# Tuning an antibody against an archaeal AsnC family regulator

The target is an AsnC family transcriptional regulator, or possibly one domain of it, from an unclassified Candidatus Bathyarchaeota archaeon.

Target sequence: MAVFAYIFLTVTSGSERDVCEKLSNYEEIVELNEVYGEYDVILGVQVEELESLDRFITEEVRSIPNVILTYTMIVARRCK

The binder is an antibody Fv with a heavy chain (HC) and a light chain (LC).

Starting design: VH: QVQLVQSGAEVKKPGASVKVSCKASGYDFSRSVIHWVRQAPGQGLEWMGNISHNEDYTNYAEKFKNRVTMTRDTSISTAYMELSRLRSDDTAVYYCARFSILDYTHYWGQGTLVTVSS VL: DIVMTQSPLSLPVTPGEPASISCRSSQNLQGNNGINYLEWYLQKPGQSPQLLIYKASNRVSGVPDRFSGSGSGTDFTLKISRVEAEDVGVYYCFQTITSPFTFGQGTKVEIK

Predicted complex (target, then binder):
Amino acid sequence: MAVFAYIFLTVTSGSERDVCEKLSNYEEIVELNEVYGEYDVILGVQVEELESLDRFITEEVRSIPNVILTYTMIVARRCK
Amino acid sequence: QVQLVQSGAEVKKPGASVKVSCKASGYDFSRSVIHWVRQAPGQGLEWMGNISHNEDYTNYAEKFKNRVTMTRDTSISTAYMELSRLRSDDTAVYYCARFSILDYTHYWGQGTLVTVSS
Amino acid sequence: DIVMTQSPLSLPVTPGEPASISCRSSQNLQGNNGINYLEWYLQKPGQSPQLLIYKASNRVSGVPDRFSGSGSGTDFTLKISRVEAEDVGVYYCFQTITSPFTFGQGTKVEIK
Repeated sequence: MAVFAYIFLTVTSGSERDVCEKLSNYEEIVELNEVYGEYDVILGVQVEELESLDRFITEEVRSIPNVILTYTMIVARRCK
Repeated sequence: QVQLVQSGAEVKKPGASVKVSCKASGYDFSRSVIHWVRQAPGQGLEWMGNISHNEDYTNYAEKFKNRVTMTRDTSISTAYMELSRLRSDDTAVYYCARFSILDYTHYWGQGTLVTVSS
Repeated sequence: DIVMTQSPLSLPVTPGEPASISCRSSQNLQGNNGINYLEWYLQKPGQSPQLLIYKASNRVSGVPDRFSGSGSGTDFTLKISRVEAEDVGVYYCFQTITSPFTFGQGTKVEIK
């Protein structure tokens, strides 16, 4: 069963578009939005297993220049 | 079983346009990122750009930015690369590729020869 | 754009001997996490390119252990400990740290 998660990013001010451009290279990202509020960018991520999610965050997302903070919420169950 | 099958070879005159197709099978194309890479005869590989599953995000190499358009049609699992105002130095094999960056299982199309001659 | 410069561009080898290919980038390929976003490809005659090494030093599953990648930042090396006839082709380094992604010029390895 696939694992789905939301990842919330804070990024360096003014870098939102550049960060989104880099993230657009990842097939695992099924939603990619710049947002207003406490966070700057929201990702919806789908992978085959939890190990792949951890690897995606640590090796790919956190490596991107100007990404300051990541916060992950793993979906326990889809209501719809 | 993942497969990328490209359209056939084309011969074009300078100033024309070419649109190369890349049909995907064996995976969920709706989330695919498709890259385009070309190789002139006897030359190296040259990345042209990509199109993500989110069509708001196309990335083009500067050299091609004003002449290339990458699109996709999810209903038929097909990506397209259109290159306009062709010149003789656009003669090349054009590849589509799916780079699985996380899992490093990369898949390449068979290539499409585009010949630009008067 | 990040310029990738390979050396040598042509590398004739005797079977069983080592080979070494250098790749230099015009900008740092190391991300904030210390990972180097550098890949090595082999294009055998008449074939599409195939990935050998990712993140500078990791072999793709199925790639023989005679292939090794090393280096960091702007200087990278691919080594073949003992070249075999099936290793002939053109080797490319490729950076994925920033768009546009860029290849080196290629190093043609052939049996002399």

The site is rich in glutamates. It runs from a helix ending in Ser24 and Asn25, through a loop carrying Tyr26, Glu27 and Glu28, into a strand at Val30 and Leu32. Alongside lies a second helix bearing Arg55, Phe56, Glu59 and Glu60, followed by a loop at Ser63.

Antibody residues are marked HC or LC and numbered sequentially along each chain; unmarked residues are the target's. All structures and binding effects here are computed predictions and may be mistaken. Each mutant is made from, and compared with, the best design so far.

## The contacts with the two helices

With leucine in place of LC Phe101, the antibody is a poorer predicted binder. This CDR-L3 ring rests against Asn25 in the starting design. The mutant cannot be positioned reliably on the target, so what leucine does there is unknown.

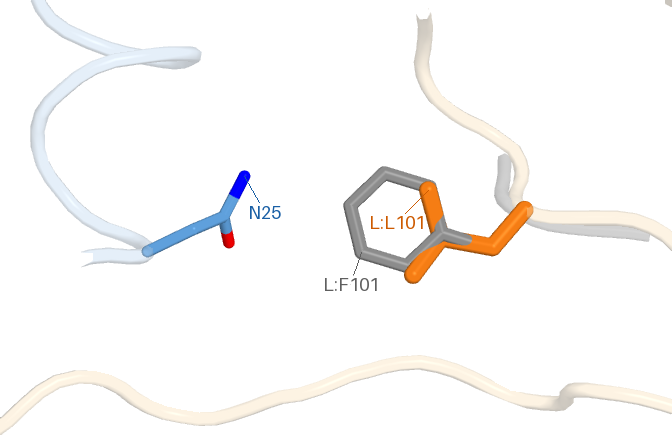
Leucine in place of LC Phe101 near Asn25, with the old side chain gray, the new one orange and the target blue. These views use one predicted model apiece and draw its polar contacts as dashes; the text follows the consensus of the predictions, so the two can differ.

Valine in place of HC Tyr57, together with tyrosine in place of LC Asn33, gives a poorer predicted binder. HC Tyr57 in CDR-H2 lies against Ser24 and Leu32, while LC Asn33 in CDR-L1 hydrogen-bonds to the Thr58 backbone and touches Ser63. Again no trustworthy arrangement emerges, and either mutation could be responsible.

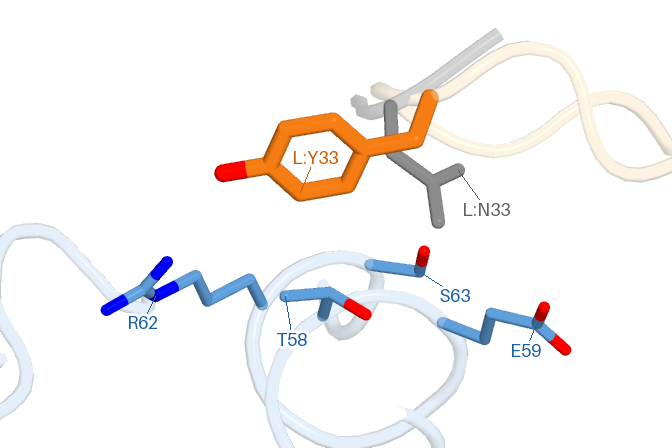
Tyrosine in place of LC Asn33, with Thr58, Glu59, Arg62 and Ser63.

Phenylalanine in place of HC Leu102 and arginine in place of LC Tyr37 make a far better predicted binder. In CDR-H3, the ring keeps leucine's contacts with Glu28, Arg55 and Phe56, leaving Ser52 and reaching Glu60. In CDR-L1, arginine preserves tyrosine's hydrogen bond to the Glu59 backbone and trades its Ser63 contacts for a salt bridge with Glu60.

A broad ring near Phe56 and a positive charge beside an acidic helix both make chemical sense, though their shares of the gain cannot be separated here. Both mutations are kept.

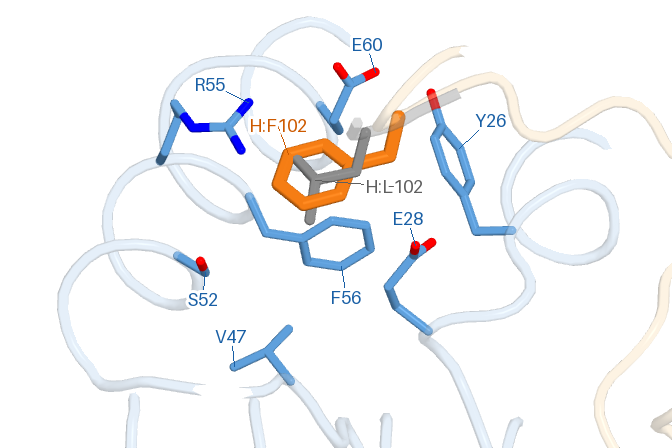
Phenylalanine in place of HC Leu102, among Glu28, Ser52, Arg55, Phe56 and Glu60.

The mutant with arginine in place of HC Tyr57 and leucine in place of HC Phe102 is a far poorer predicted binder. The arginine touches Glu21 but gives up Ser24 and Leu32. The restored leucine hydrogen-bonds to Arg55 through its backbone but no longer reaches Glu60. Losing either aromatic ring, or both, may explain the drop.

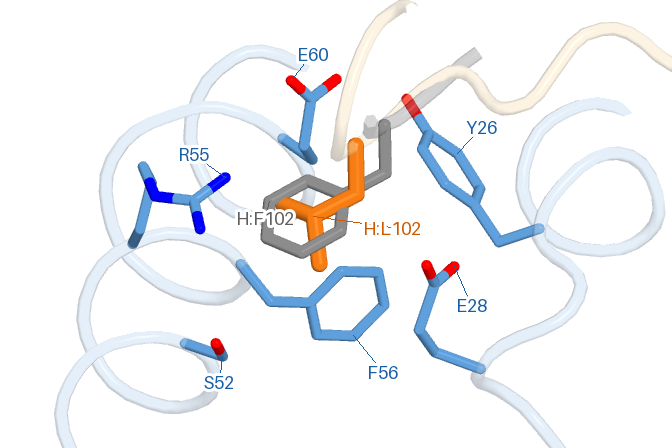
Leucine in place of HC Phe102, with Glu28, Arg55, Phe56 and Glu60.

## CDR-H1 and CDR-H2 along the loop and strand

Threonine in place of HC Ser32 leaves predicted binding about the same. At this stage the CDR-H1 serine only grazes Glu27, as does threonine, so the extra methyl group apparently adds little. Serine stays.

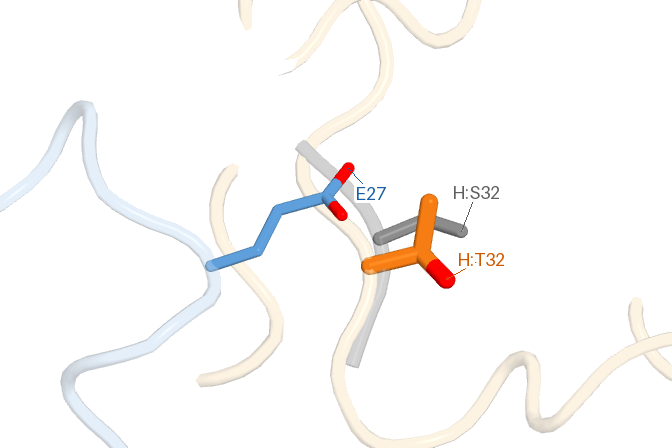
Threonine in place of HC Ser32, beside Glu27.

Putting leucine in place of HC Asn54 yields a better predicted binder. This CDR-H2 asparagine hydrogen-bonds to the Ile29 backbone, whereas leucine settles against Ser24, Ile29, Val30 and Leu32. Covering that largely nonpolar patch probably outweighs a hydrogen bond that water can also supply. Across the interface, LC Asn32 regains hydrogen bonds to the Ser63 and Ile64 backbone that had lapsed earlier. The leucine is carried forward.

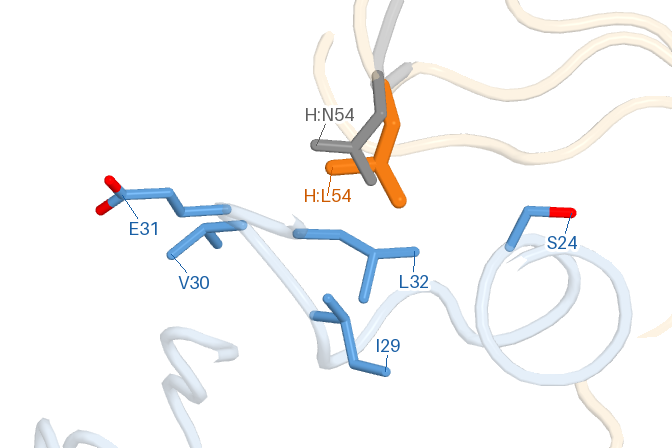
Leucine in place of HC Asn54, with Ser24, Ile29, Val30, Glu31 and Leu32.

Lysine in place of HC His35 produces a far poorer predicted binder. Neither side chain, at the end of CDR-H1, makes lasting contact with the target, so direct contacts do not explain the result. HC Ile101 does lose Asn25 and HC Phe102 loses Glu60, suggesting that the long, charged lysine disturbs the support beneath CDR-H3.

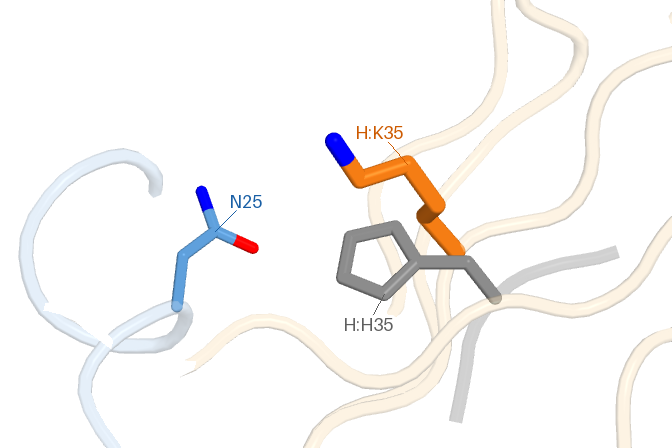
Lysine in place of HC His35, with Asn25.

Combining glutamate in place of HC Ser32 with leucine in place of HC Tyr57 results in a far poorer predicted binder. The glutamate, like serine, hardly meets Glu27, but brings negative charge toward an acidic loop. The tyrosine, by now lying against Glu21 and Ser24, gives way to a leucine that only brushes Ser24. Each replacement of HC Tyr57 has fared badly, but always with a second mutation, so the case for the ring is circumstantial.

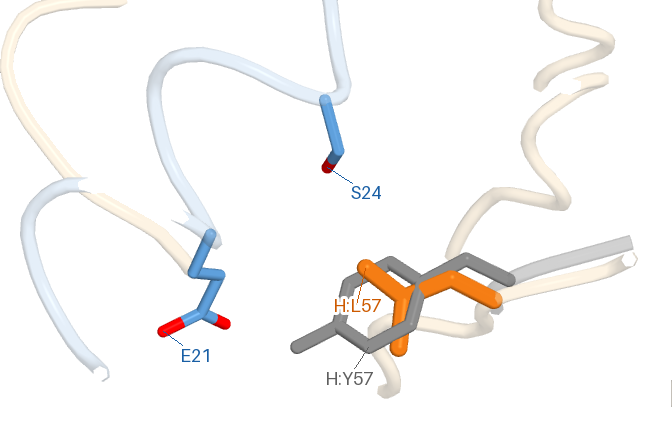
Leucine in place of HC Tyr57, near Glu21 and Ser24.

## CDR-H3 and CDR-L3

A better predicted binder comes from leucine in place of HC Ser100 and phenylalanine in place of LC Ile97. The CDR-H3 serine scarcely reaches Glu28, while leucine lies against Glu27. The CDR-L3 isoleucine skims Lys22, while phenylalanine rests on Pro65, whose ring is a good partner for an aromatic face.

HC Arg31 and HC Ser32 also gain hydrogen bonds to Glu27, and HC Phe102 reaches Ser52. Filling loose spaces probably helps, although neither mutation can be credited alone. Both join the best design so far.

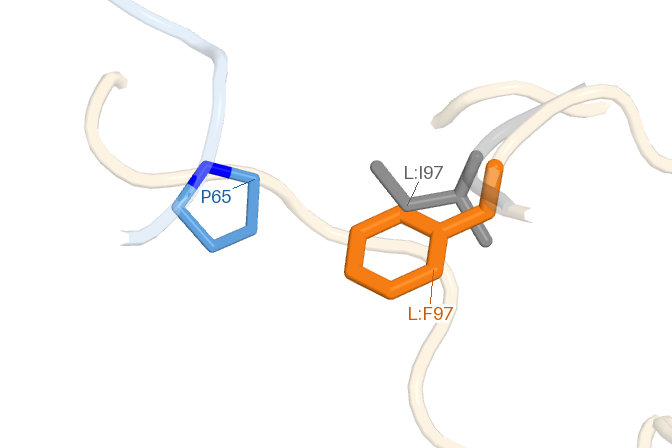
Phenylalanine in place of LC Ile97, with Pro65.

With threonine in place of LC Ser99, the antibody is neither a better nor a poorer predicted binder. A glancing CDR-L3 contact with Glu21 becomes a hydrogen bond, but HC Arg31 loses its bond to the Glu27 backbone. The changes may cancel, or both may matter little. Serine is retained.

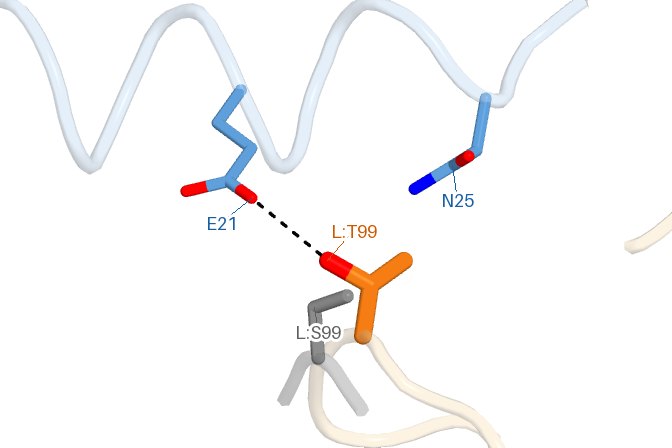
Threonine in place of LC Ser99, near Glu21 and Asn25.

## Around Glu27 and the second helix

Lysine in place of HC Arg98, paired with tryptophan in place of LC Asn32, makes a far poorer predicted binder. At the base of CDR-H3, lysine keeps arginine's packing and salt bridge with Glu27. In CDR-L1, asparagine's hydrogen bonds to the Ser63 and Ile64 backbone vanish, and tryptophan only brushes Arg62, Ser63 and Ile64. The contacts point toward the bulky ring as the problem, but the lysine is not tested separately.

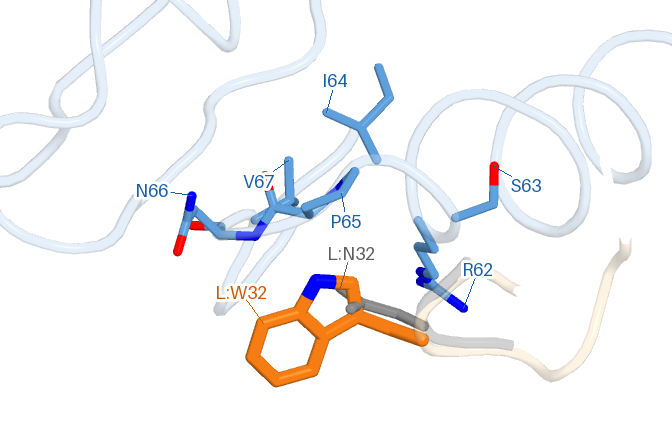
Tryptophan in place of LC Asn32, beside the stretch from Arg62 to Val67.

The mutant carrying tyrosine in place of HC Val33 is a poorer predicted binder. In CDR-H1, valine touches Asn25 and Glu27 and hydrogen-bonds to Glu27 through its backbone. Tyrosine keeps all this, adds Ser24 and Tyr26, and bonds to the Ser24 backbone. However, HC Ser52 loses its own hold on Ser24, and HC Leu54 loses Glu31. The larger residue seems to win its contacts by crowding out its neighbours.

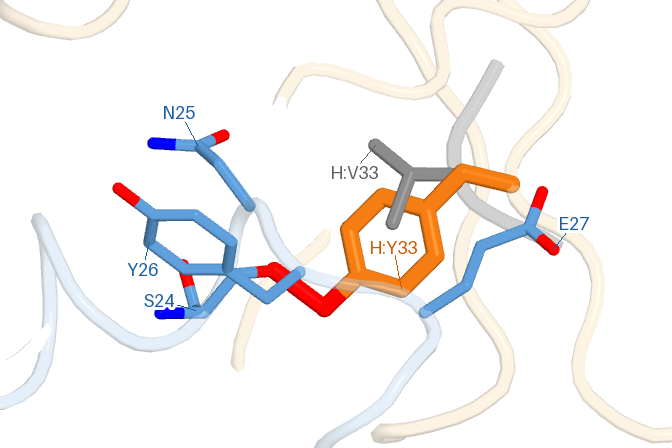
Tyrosine in place of HC Val33, with Ser24, Asn25, Tyr26 and Glu27.

Isoleucine in place of HC Arg98 and histidine in place of LC Lys55 give a far poorer predicted binder. The arginine's salt bridge with Glu27 disappears, as do those from the CDR-L2 lysine to Glu59 and Glu60. Both replacements are shorter and largely uncharged, and they make only faint contact. Leaving these glutamates without their partners is the likely cost, though how it divides between the mutations is unknown.

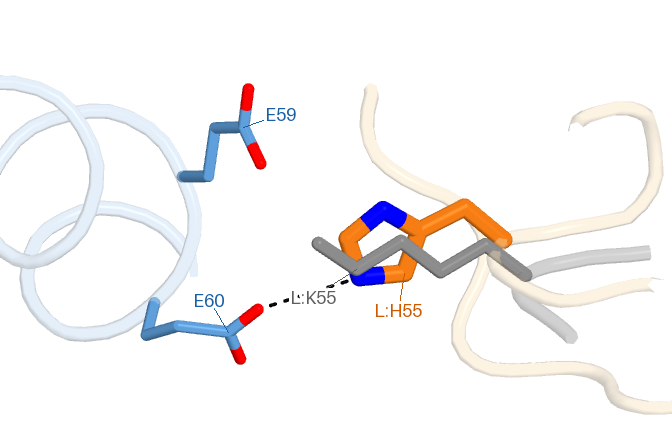
Histidine in place of LC Lys55, near Glu59 and Glu60.

Arginine in place of HC Phe102 makes the antibody a poorer predicted binder. It forms salt bridges with Glu28 and Glu48 and still touches Phe56 and Glu60, but loses the ring's contacts with Ser52 and Arg55. Even amid glutamates, this spot appears to value a broad nonpolar surface over a charge that is costly to strip of water.

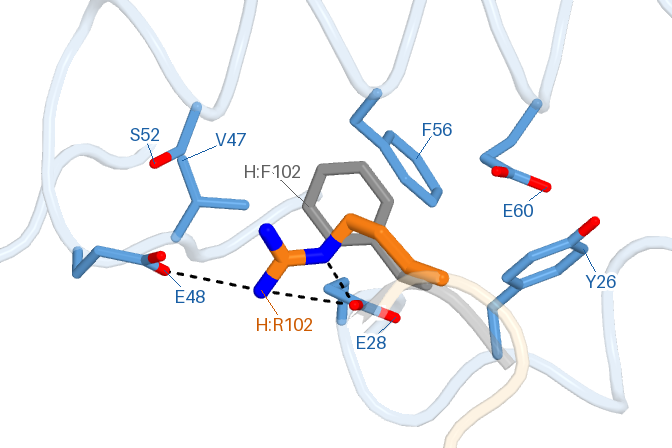
Arginine in place of HC Phe102, with Glu28, Glu48, Phe56 and Glu60.

## The Tyr26 loop and the edges of the site

Asparagine in place of HC Arg31 gives a comparable predicted binder. The CDR-H1 arginine bonds to the Glu27 backbone and lies on Val30, while asparagine merely skims both. Those contacts seem dispensable, but with no gain, arginine stays.

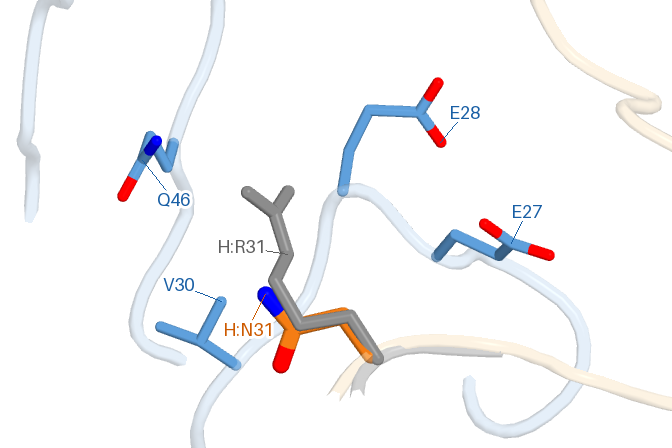
Asparagine in place of HC Arg31, with Glu27, Glu28, Val30 and Gln46.

With leucine in place of HC Ile101, the design is a better predicted binder. This CDR-H3 isoleucine touches Asn25 and Tyr26, and leucine keeps only Tyr26, so the contacts do not account for the gain. Leucine branches farther from the backbone and may sit more comfortably against the ring. It is kept.

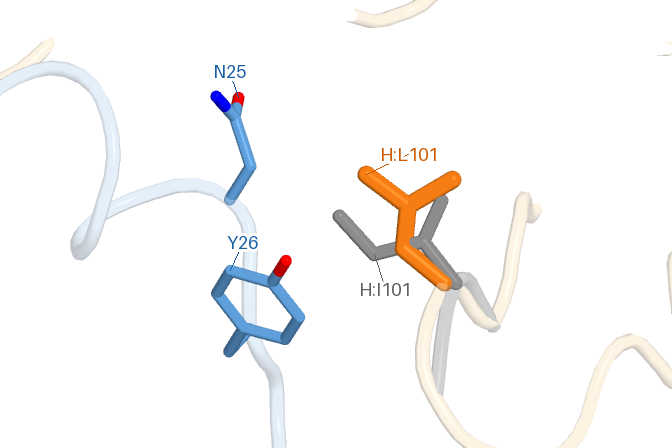
Leucine in place of HC Ile101, beside Asn25 and Tyr26.

Predicted binding is essentially unchanged with tyrosine in place of LC Gly31. The CDR-L1 glycine hardly reaches Ser63, while tyrosine spreads over Lys22, Ser63, Ile64 and Pro65. Meanwhile LC Arg37 exchanges its hydrogen bonds to Ser63 and the Glu59 backbone for one to Tyr26, which may offset the new packing. Glycine remains.

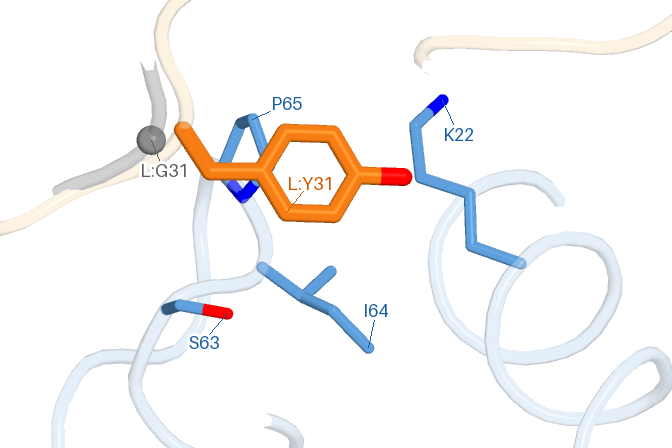
Tyrosine in place of LC Gly31, with Lys22, Ser63, Ile64 and Pro65.

## What this target asks of a binder

The best design overall carries HC Leu54, HC Leu100, HC Leu101, HC Phe102, LC Arg37 and LC Phe97. It is a far better predicted binder than the start, and its interface is modelled with confidence.

Final design: VH: QVQLVQSGAEVKKPGASVKVSCKASGYDFSRSVIHWVRQAPGQGLEWMGNISHLEDYTNYAEKFKNRVTMTRDTSISTAYMELSRLRSDDTAVYYCARFLLFDYTHYWGQGTLVTVSS VL: DIVMTQSPLSLPVTPGEPASISCRSSQNLQGNNGINRLEWYLQKPGQSPQLLIYKASNRVSGVPDRFSGSGSGTDFTLKISRVEAEDVGVYYCFQTFTSPFTFGQGTKVEIK

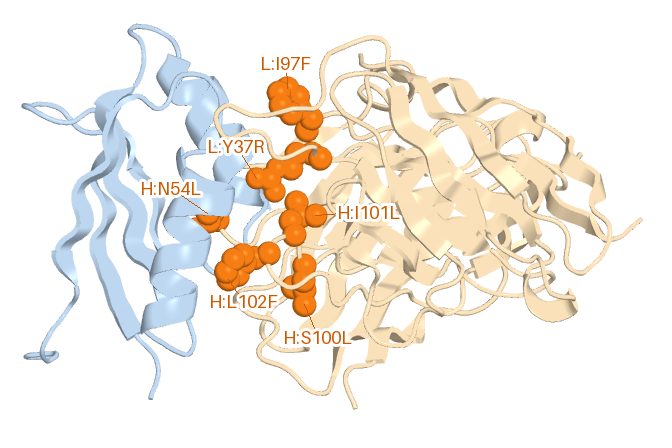
The final complex, with the target pale blue, the antibody pale orange and the changed side chains as orange spheres.

The predictions favor well-fitted nonpolar side chains: leucine at HC 54 on the patch from Ile29 to Leu32, leucine at HC 101 against Tyr26, and phenylalanine at HC 102 by Phe56. HC Leu100 on Glu27 and LC Phe97 on Pro65 are supported as a pair.

They also favor long, positive side chains facing particular glutamates, with HC Arg98 at Glu27, LC Arg37 at Glu60, and LC Lys55 at Glu59 and Glu60. The small, polar LC Asn32 and LC Asn33 suit the target's backbone around Thr58 and Ser63, and HC Tyr57 seems worth keeping over Glu21 and Ser24. The evidence for all of these comes from paired mutations.

The predictions argue against bulk at HC 33, a positive charge at HC 35 or HC 102, and leucine at LC 101. Extra contacts at LC 31 and LC 99 bring no expected benefit. On this surface, a new contact seems most useful when it leaves the neighbouring ones intact.